# Editing an antibody Fv against a PIN domain-containing protein

The starting design is an antibody Fv whose loops sit against a largely helical surface of its target, a PIN domain-containing protein. All structures and binding effects described here are computed, not measured.

Target: MTPLLDTHVLVFLANHNAGRLPAPMLDAIDSAVQSPRVSVASLWEIALKVRAGKLAIDIPPPALPIYCRDMGFVTLPIASEHVLTELDLLPPTRDPFDRLLLAQAQVEGLRLMTLDRALVDHPLAWRAEA

Starting design: VH: QVQLQESGPGLVKPSETLSLTCTVSGFSISGYSYHWVRQAPGKGLEWLGVILPLGITYYNTPFTSRLTISVDTSKNQFSLKLSSVTAADTAVYYCARGSYTAFGHWGQGTLVTVSS VL: EIVLTQSPDFQSVTPKEKVTITCRASQSIGDSLHWYQQKPDQSPKLLIKHAKKLESGIPSRFSGSGSGTDFTLTINSLEAEDAATYYCQQLFGKSVTFGQGTKLEIK

Modelled complex:
């Protein structure tokens, strides 16, 4: 399944902290047959956190789309279907960014690549293949 | 077929700038990270620095004042400049392409001697 | 800075024996530890990534183990062509470091 990168996964990559990610995730990103997806929702979350002083990122937020393109990632826009779709299974968190990313994964046939303990067991979460 | 090839002068005078180029063939240089590593004669491997997409660089601490790594995407090349060299900078210099996790592709290396 | 200390620095080895090289990190680095082989007058060659994953084209007599701070490279039934210097490398931090190297020679 094609990965949809959670916001914090993108941040680790963008900040040259990829070594903090589990090896199976790095292997999947490096060897993905279909390009990993990055949601515009994650770009927006980063922009909000940087403006609020809650996140330091080495890449200025306006350059993030170019960064993603150069990395071979596909930026996934937010469509009406993504925001209107009811999730088959609700996550235990009420975070609207998490819910939107899961809805995008459901609609687009993707799997959310995440380290968030609240999300890692979700059926739409990305898992390493055996 | 991915290949990396170092080029540049093999002899540099003390106090001058060591300048090397790595030419990448078999793929576009965009979207990858590229490293410089050196090895003094009879010694181990020493990482110098990396250039990431968008030209962002990280340098090994001893070299931050002397080292510049740059990229020229139109020529599919990246470069190293090390200023104010001494005999201690005599080494084989390697360029390497990193994945996020390991250096899978290396150039053949080029010896640079710093001598009067 | 994350320091990698290899052991031994040098070992004279007999063909067909099992060889073990260790690498110890000064702090936990998870599985972000990689192994390289370097033969005289050649570039380093990636053997093992992520502590345990054998790179494509590397003979199965090579294996890696460990996580956190203690890592091992094993050559199971050494061949003459395995005479080389071996380096561990960490990519956990923003800076890259290598171990000091372990030189294997054939008796």
């Amino acid at each position: 399944m094609t990965p949809l990168l959670d916001t914090h996964v993108l941040v680790f990559l963008a900040n040259h902290n990829a070594g903090r990610l589990p090896a199976p995730m790095l292997d999947a990103i490096d060897s993905a047959v279909q390009s990993p997806r990055v949601s515009v929702a994650s770009l927006w979350e980063i922009a909000l956190k940087v403006r609020a002083g809650k996140l330091a990122i080495d890449i200025p937020p306006p350059a993030l789309p170019i960064y993603c393109r150069d990395m071979g990632f596909v930026t996934l826009p937010i469509a009406s279907e993504h925001v209107l779709t009811e999730l088959d299974l609700l996550p235990p968190t009420r975070d609207p960014f998490d819910r939107l990313l899961l809805a995008q994964a459901q609609v687009e046939g993707l799997r959310l690549m995440t380290l968030d303990r609240a999300l890692v067991d979700h059926p739409l979460a990305w898992r390493a293949e055996a | 077929q991915v290949q990396l090839q170092e080029s540049g002068p093999g002899l540099v005078k003390p106090s001058e700038t060591l300048s090397l180029t790595c030419t990448v063939s078999g793929f576009s240089i965009s979207g990858y990270s590229y490293h410089w590593v050196r090895q003094a004669p009879g010694k181990g491997l020493e990482w110098l620095g990396v250039i990431l997409p968008l030209g962002i660089t990280y340098y090994n601490t001893p070299f931050t004042s002397r080292l510049t790594i740059s990229v020229d995407t139109s020529k599919n090349q990246f470069s190293l400049k090390l200023s104010s060299v001494t005999a201690a900078d005599t080494a084989v210099y390697y360029c390497a392409r990193g994945s996020y996790t390991a250096f899978g592709h290396w150039g053949q290396g080029t010896l640079v001697t710093v001598s009067s | 800075e994350i320091v990698l200390t290899q052991s031994p620095d040098f070992q004279s080895v007999t063909p067909k024996e099992k060889v073990t090289i260790t690498c110890r990190a000064s702090q936990s680095i998870g599985d972000s530890l990689h192994w390289y082989q370097q033969k005289p007058d050649q570039s380093p060659k990636l053997l093992i990534k992520h502590a345990k994953k054998l790179e494509s084209g590397i003979p199965s007599r090579f294996s890696g183990s460990g996580s956190g701070t203690d890592f091992t490279l094993t050559i199971n039934s050494l061949e003459a062509e395995d005479a080389a210097t071996y380096y561990c490398q960490q990519l956990f931090g923003k800076s890259v470091t290598f171990g000091q190297g372990t030189k294997l020679e054939i008796k």

Binder residues carry H: (heavy chain) or L: (light chain), and target residues have no prefix. Numbering is sequential along each chain.

From CDR-H3, H:Y100 rests on a hydrophobic patch formed by L13, A18, L26, I29 and M71, while CDR-H2 covers H16, I59, I66 and Y67. The light chain supplies salt bridges from L:K53 to D27 and from L:K94 to D58. Each round edits the baseline, the best design so far.

## Round 1: H:101 and L:92

With T to V at position H:101 and F to Y at position L:92, the predicted interaction gains strength over the starting design. H:V101 keeps the contact with L26 and adds A18, nonpolar neighbors that plausibly suit a methyl better than a hydroxyl. L:Y92 stays against R20 and also reaches G19. Either edit could be responsible, and both are carried forward.

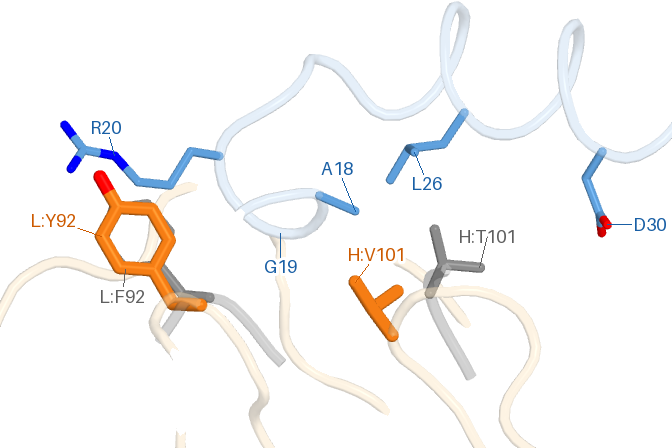
T to V at H:101 and F to Y at L:92 near A18, G19, R20 and L26, with old side chains gray, new ones orange and target residues blue. Each close-up shows one of several predicted models, with close polar atoms joined by dashes; a bond that most other predictions lack is treated as absent in the text.

## Round 2: H:100

Relative to the baseline, Y to W at position H:100 is predicted to leave complex formation essentially unaffected. The larger ring remains on the hydrophobic patch, trades I29 for F73 and hydrogen-bonds to D30. These gains and losses may cancel, and the baseline stands.

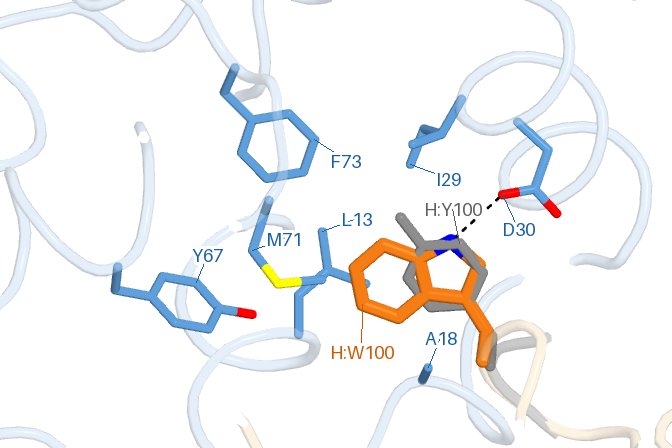
Y to W at H:100, with L13, I29, D30, M71 and F73.

## Round 3: H:100 and L:93

When Y to W at position H:100 is applied with G to D at position L:93, binding is expected to strengthen. The tryptophan repeats its round 2 contacts, while L:D93, like the glycine, only grazes H16 and N17. Elsewhere, L:S32 meets G19, L:K94 forms a hydrogen bond between its backbone and that of H16, and H:V101 loses L26.

Since tryptophan alone is neutral, the benefit probably comes from the aspartate or the pairing. Both edits enter the baseline.

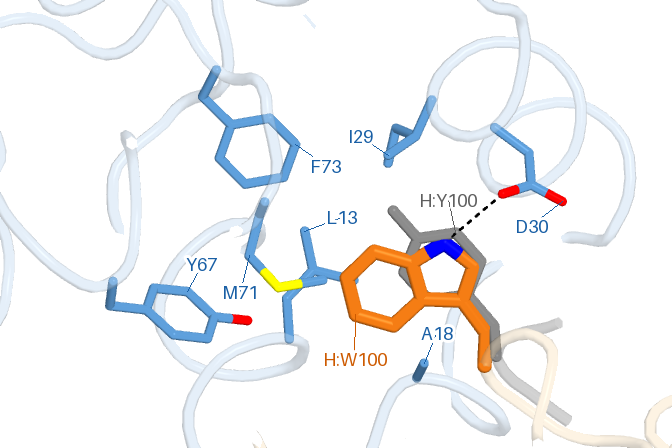
Y to W at H:100, with A18, D30, Y67, M71 and F73.

## Round 4: H:33

With S to D at position H:33, the modelled interaction keeps about the strength of the baseline. The serine has no lasting target contact, and the aspartate merely brushes H16, apparently finding no useful partner. L:K94 loses its backbone hydrogen bond to H16. The edit is not kept.

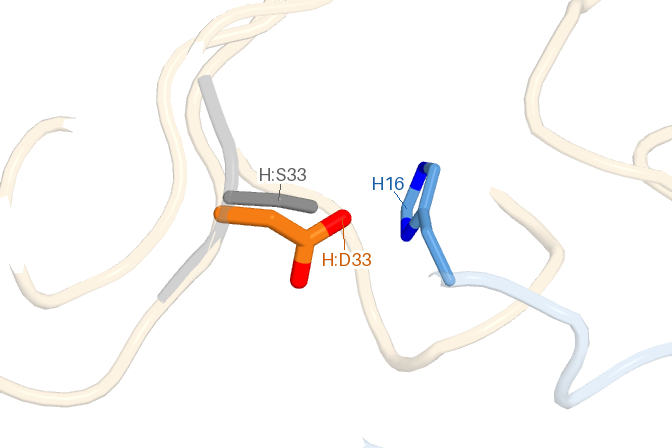
S to D at H:33, with H16.

## Round 5: H:99

Relative to the baseline, S to R at position H:99 is predicted to favor complex formation. The serine, hydrogen-bonded to D30 in the starting design, has no steady partner by this stage. Arginine forms a salt bridge with D30, lies against M71 and hydrogen-bonds to its backbone. Its length and positive charge appear to suit this acidic edge of the hydrophobic patch, and it joins the baseline.

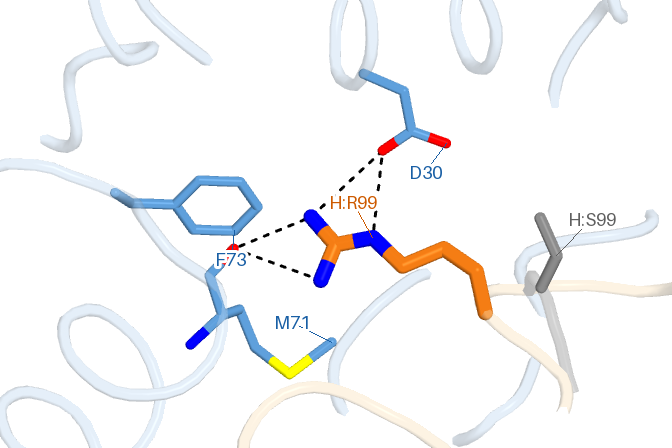
S to R at H:99, with D30, M71 and F73.

## Round 6: H:100 and L:94

When W to H at position H:100 and K to H at position L:94 are applied, binding is expected to weaken sharply. The smaller H:H100 retains A18, L26 and D30 but loses L13, M71 and F73. L:H94 still touches H16 but gives up the D58 salt bridge and the hydrogen bonds to the N15 and H16 backbones. Lost burial and lost polar pairing may both contribute, and neither edit is kept.

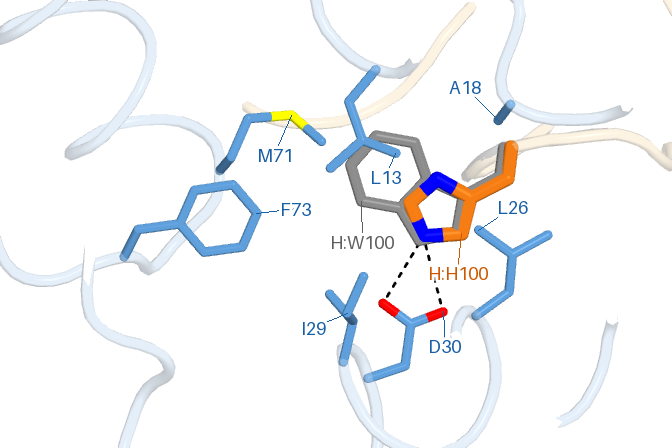
W to H at H:100, with L13, A18, L26, D30, M71 and F73.

## Round 7: H:56

With I to Q at position H:56, the predicted interaction roughly matches the baseline in strength. The isoleucine now only skims D58, and glutamine skims D58 and I59, suggesting a peripheral position that accepts either chemistry. Isoleucine stays.

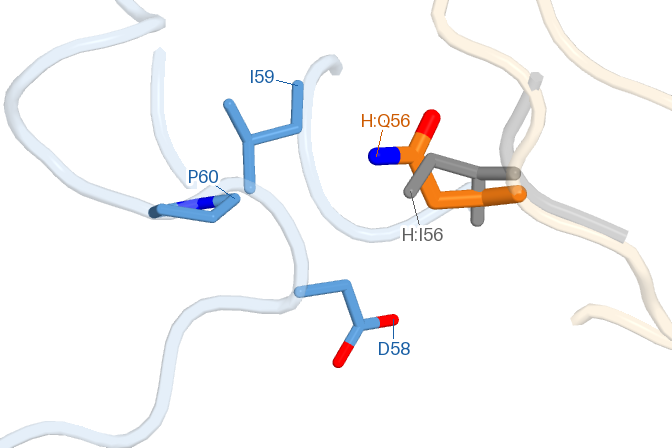
I to Q at H:56, with D58, I59 and P60.

## Round 8: H:99

Relative to the baseline, R to N at position H:99 is predicted to disfavor complex formation. Asparagine hydrogen-bonds to D30, but the salt bridge and the M71 contacts disappear, as does a hydrogen bond from L:D31 to the A23 backbone. A short, neutral amide seems unable to replace the reach and charge of arginine, which is retained.

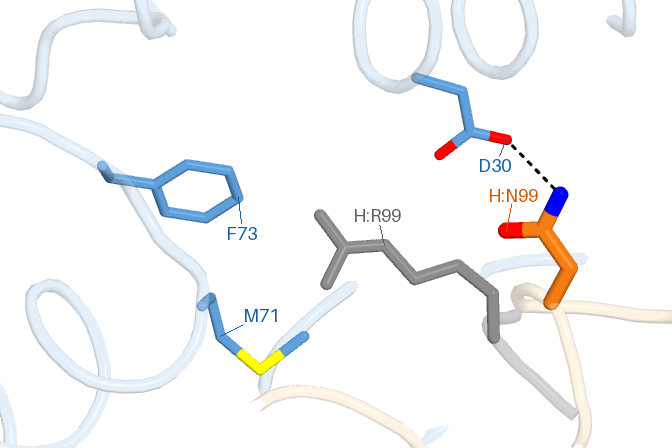
R to N at H:99, with D30, M71 and F73.

## Round 9: L:53 and L:91

When K to Y at position L:53 and L to E at position L:91 are applied, binding is expected to weaken. L:Y53 exchanges the D27 salt bridge for contact with A23. L:E91 only brushes H16, where the leucine sits snugly, and neighboring light-chain contacts with L26 and G19 also lapse. The cost could lie in lost charge pairing, looser packing or both. The baseline stands.

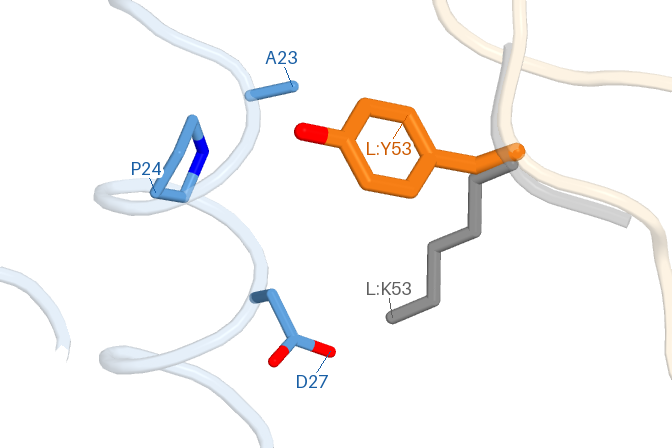
K to Y at L:53, with A23, P24 and D27.

## Round 10: H:53 and H:99

With P to Y at position H:53 and R to L at position H:99, the modelled interaction loses strength against the baseline. H:Y53 gives up the proline's contact with M71 and hydrogen-bonds to D70. H:L99 cannot form a salt bridge and scarcely reaches D30 or M71. Round 8 suggests that losing arginine matters, though the tyrosine's share is unknown. Both edits are dropped.

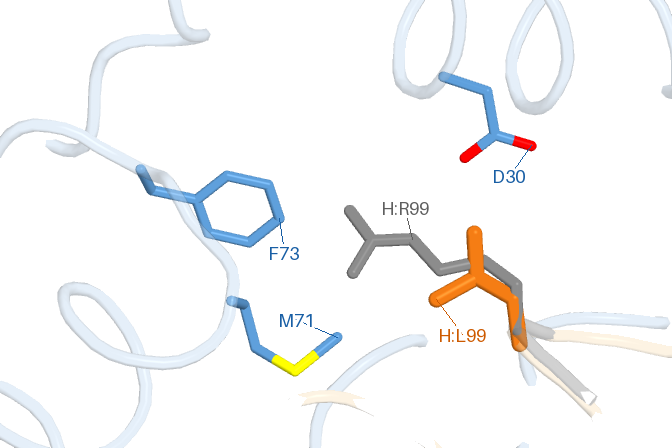
R to L at H:99, with D30, M71 and F73.

## Round 11: L:32 and L:91

Relative to the baseline, S to N at position L:32 with L to W at position L:91 is predicted to disfavor complex formation. L:N32 preserves the contact with G19, but L:W91 loses H16. Other binder residues lose contacts with A18, A23 and L26, perhaps because the bulky ring shifts nearby loops, although neither edit is tested alone. Neither is kept.

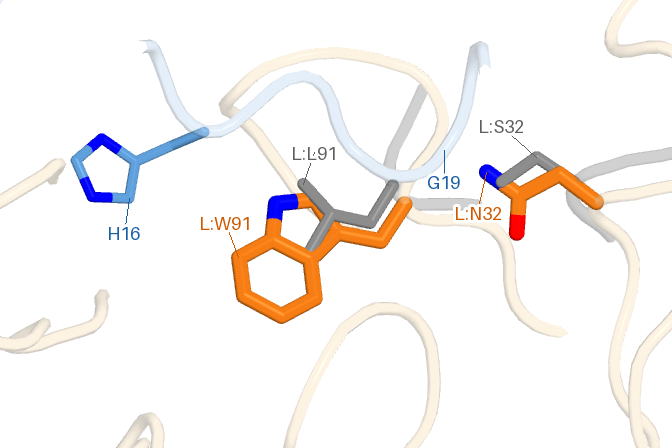
L to W at L:91 and S to N at L:32, with H16 and G19.

## Round 12: H:50 and L:92

When V to A at position H:50 and Y to F at position L:92 are applied, binding is expected to persist largely unchanged. Alanine removes only a marginal contact with H16. L:F92 covers G19 and R20 as the tyrosine does, so the hydroxyl appears dispensable. The baseline is unchanged.

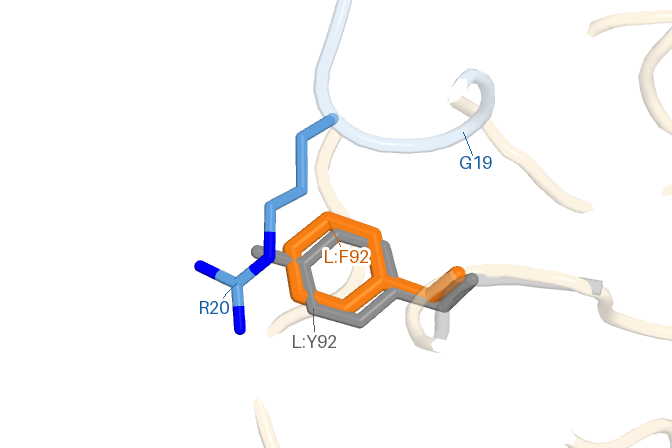
Y to F at L:92, with G19 and R20.

## Round 13: L:31 and L:92

With D to S at position L:31 and Y to K at position L:92, the predicted interaction keeps about the baseline's strength. L:S31 loses the hydrogen bond to the A23 backbone, and L:K92 leaves G19 while placing a positive charge beside R20. Although H:L54 gains I59, the contacts do not readily explain this tolerance. Neither edit is adopted.

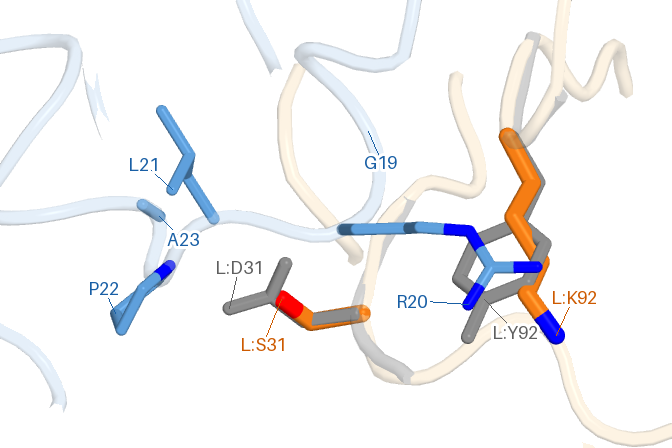
Y to K at L:92 and D to S at L:31, with G19, R20 and A23.

## Round 14: H:52 and H:99

Relative to the baseline, L to K at position H:52 with R to K at position H:99 is predicted to disfavor complex formation. H:K52 keeps H16 and adds a hydrogen bond to the A14 backbone. H:K99 retains the D30 salt bridge and touches M71, but no longer bonds to its backbone. Charge alone may be insufficient at H:99, or lysine may be costly to bury at H:52. Both edits are dropped.

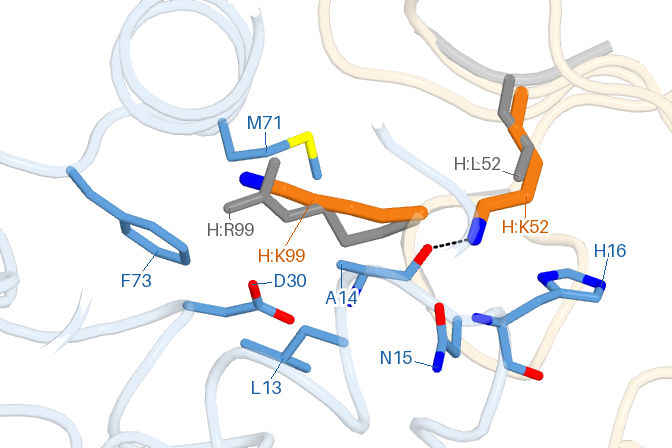
R to K at H:99 and L to K at H:52, with A14, H16, D30 and M71.

## Round 15: H:31 and H:54

When G to R at position H:31 and L to Q at position H:54 are applied, binding is expected to weaken. H:R31 settles against M71, which the glycine hardly reaches, while H:R99 loses its hold on M71 and H:W100 loses F73. H:Q54 keeps Y67 but trades I66 for a hydrogen bond to D70. Competition around M71 and reduced hydrophobic contact are both plausible causes. Neither edit is kept.

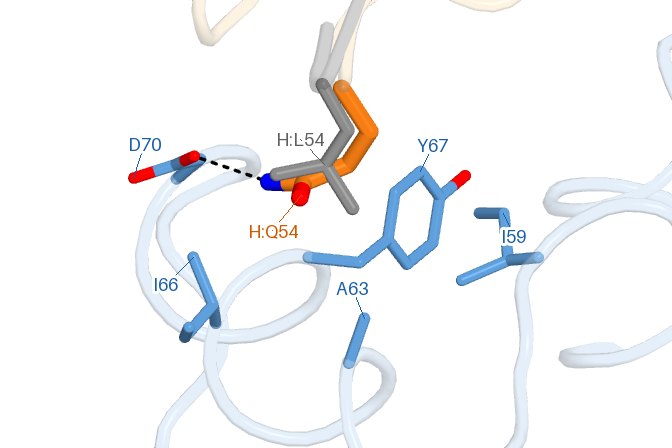
L to Q at H:54, with I66, Y67 and D70.

## The final design

The best design is the baseline set in round 5, carrying H:R99, H:W100, H:V101, L:Y92 and L:D93. It is predicted to bind far better than the starting design, and its interface is modelled with confidence. Here L:D93 forms a salt bridge with R20, which is not seen in round 3.

Final design: VH: QVQLQESGPGLVKPSETLSLTCTVSGFSISGYSYHWVRQAPGKGLEWLGVILPLGITYYNTPFTSRLTISVDTSKNQFSLKLSSVTAADTAVYYCARGRWVAFGHWGQGTLVTVSS VL: EIVLTQSPDFQSVTPKEKVTITCRASQSIGDSLHWYQQKPDQSPKLLIKHAKKLESGIPSRFSGSGSGTDFTLTINSLEAEDAATYYCQQLYDKSVTFGQGTKLEIK

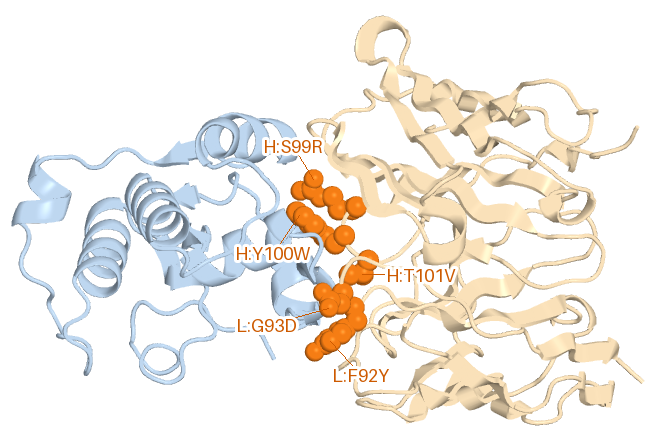
The whole final complex, with the target pale blue, the binder pale orange and side chains that differ from the start as orange spheres.

## What this target wants from a binder

The predictions favor a large aromatic, W or Y, at H:100 against L13, A18, L26 and M71. Beside it, they favor arginine at H:99, which engages both D30 and the M71 backbone.

On evidence from paired edits, they also favor complementary light-chain charges: lysine at L:53 for D27, aspartate at L:93 for R20 and lysine at L:94 for D58. The same caveat applies to the preferred aliphatic side chains: valine at H:101 against A18, leucines at H:52 and L:91 against H16, and leucine at H:54 against I66 and Y67. Positions H:33, H:50, H:56, L:31 and L:92 tolerate the alternatives tried.

The predictions argue against shrinking the ring at H:100, replacing or crowding H:R99, removing the light-chain salt bridges, or putting charge or bulk at L:91.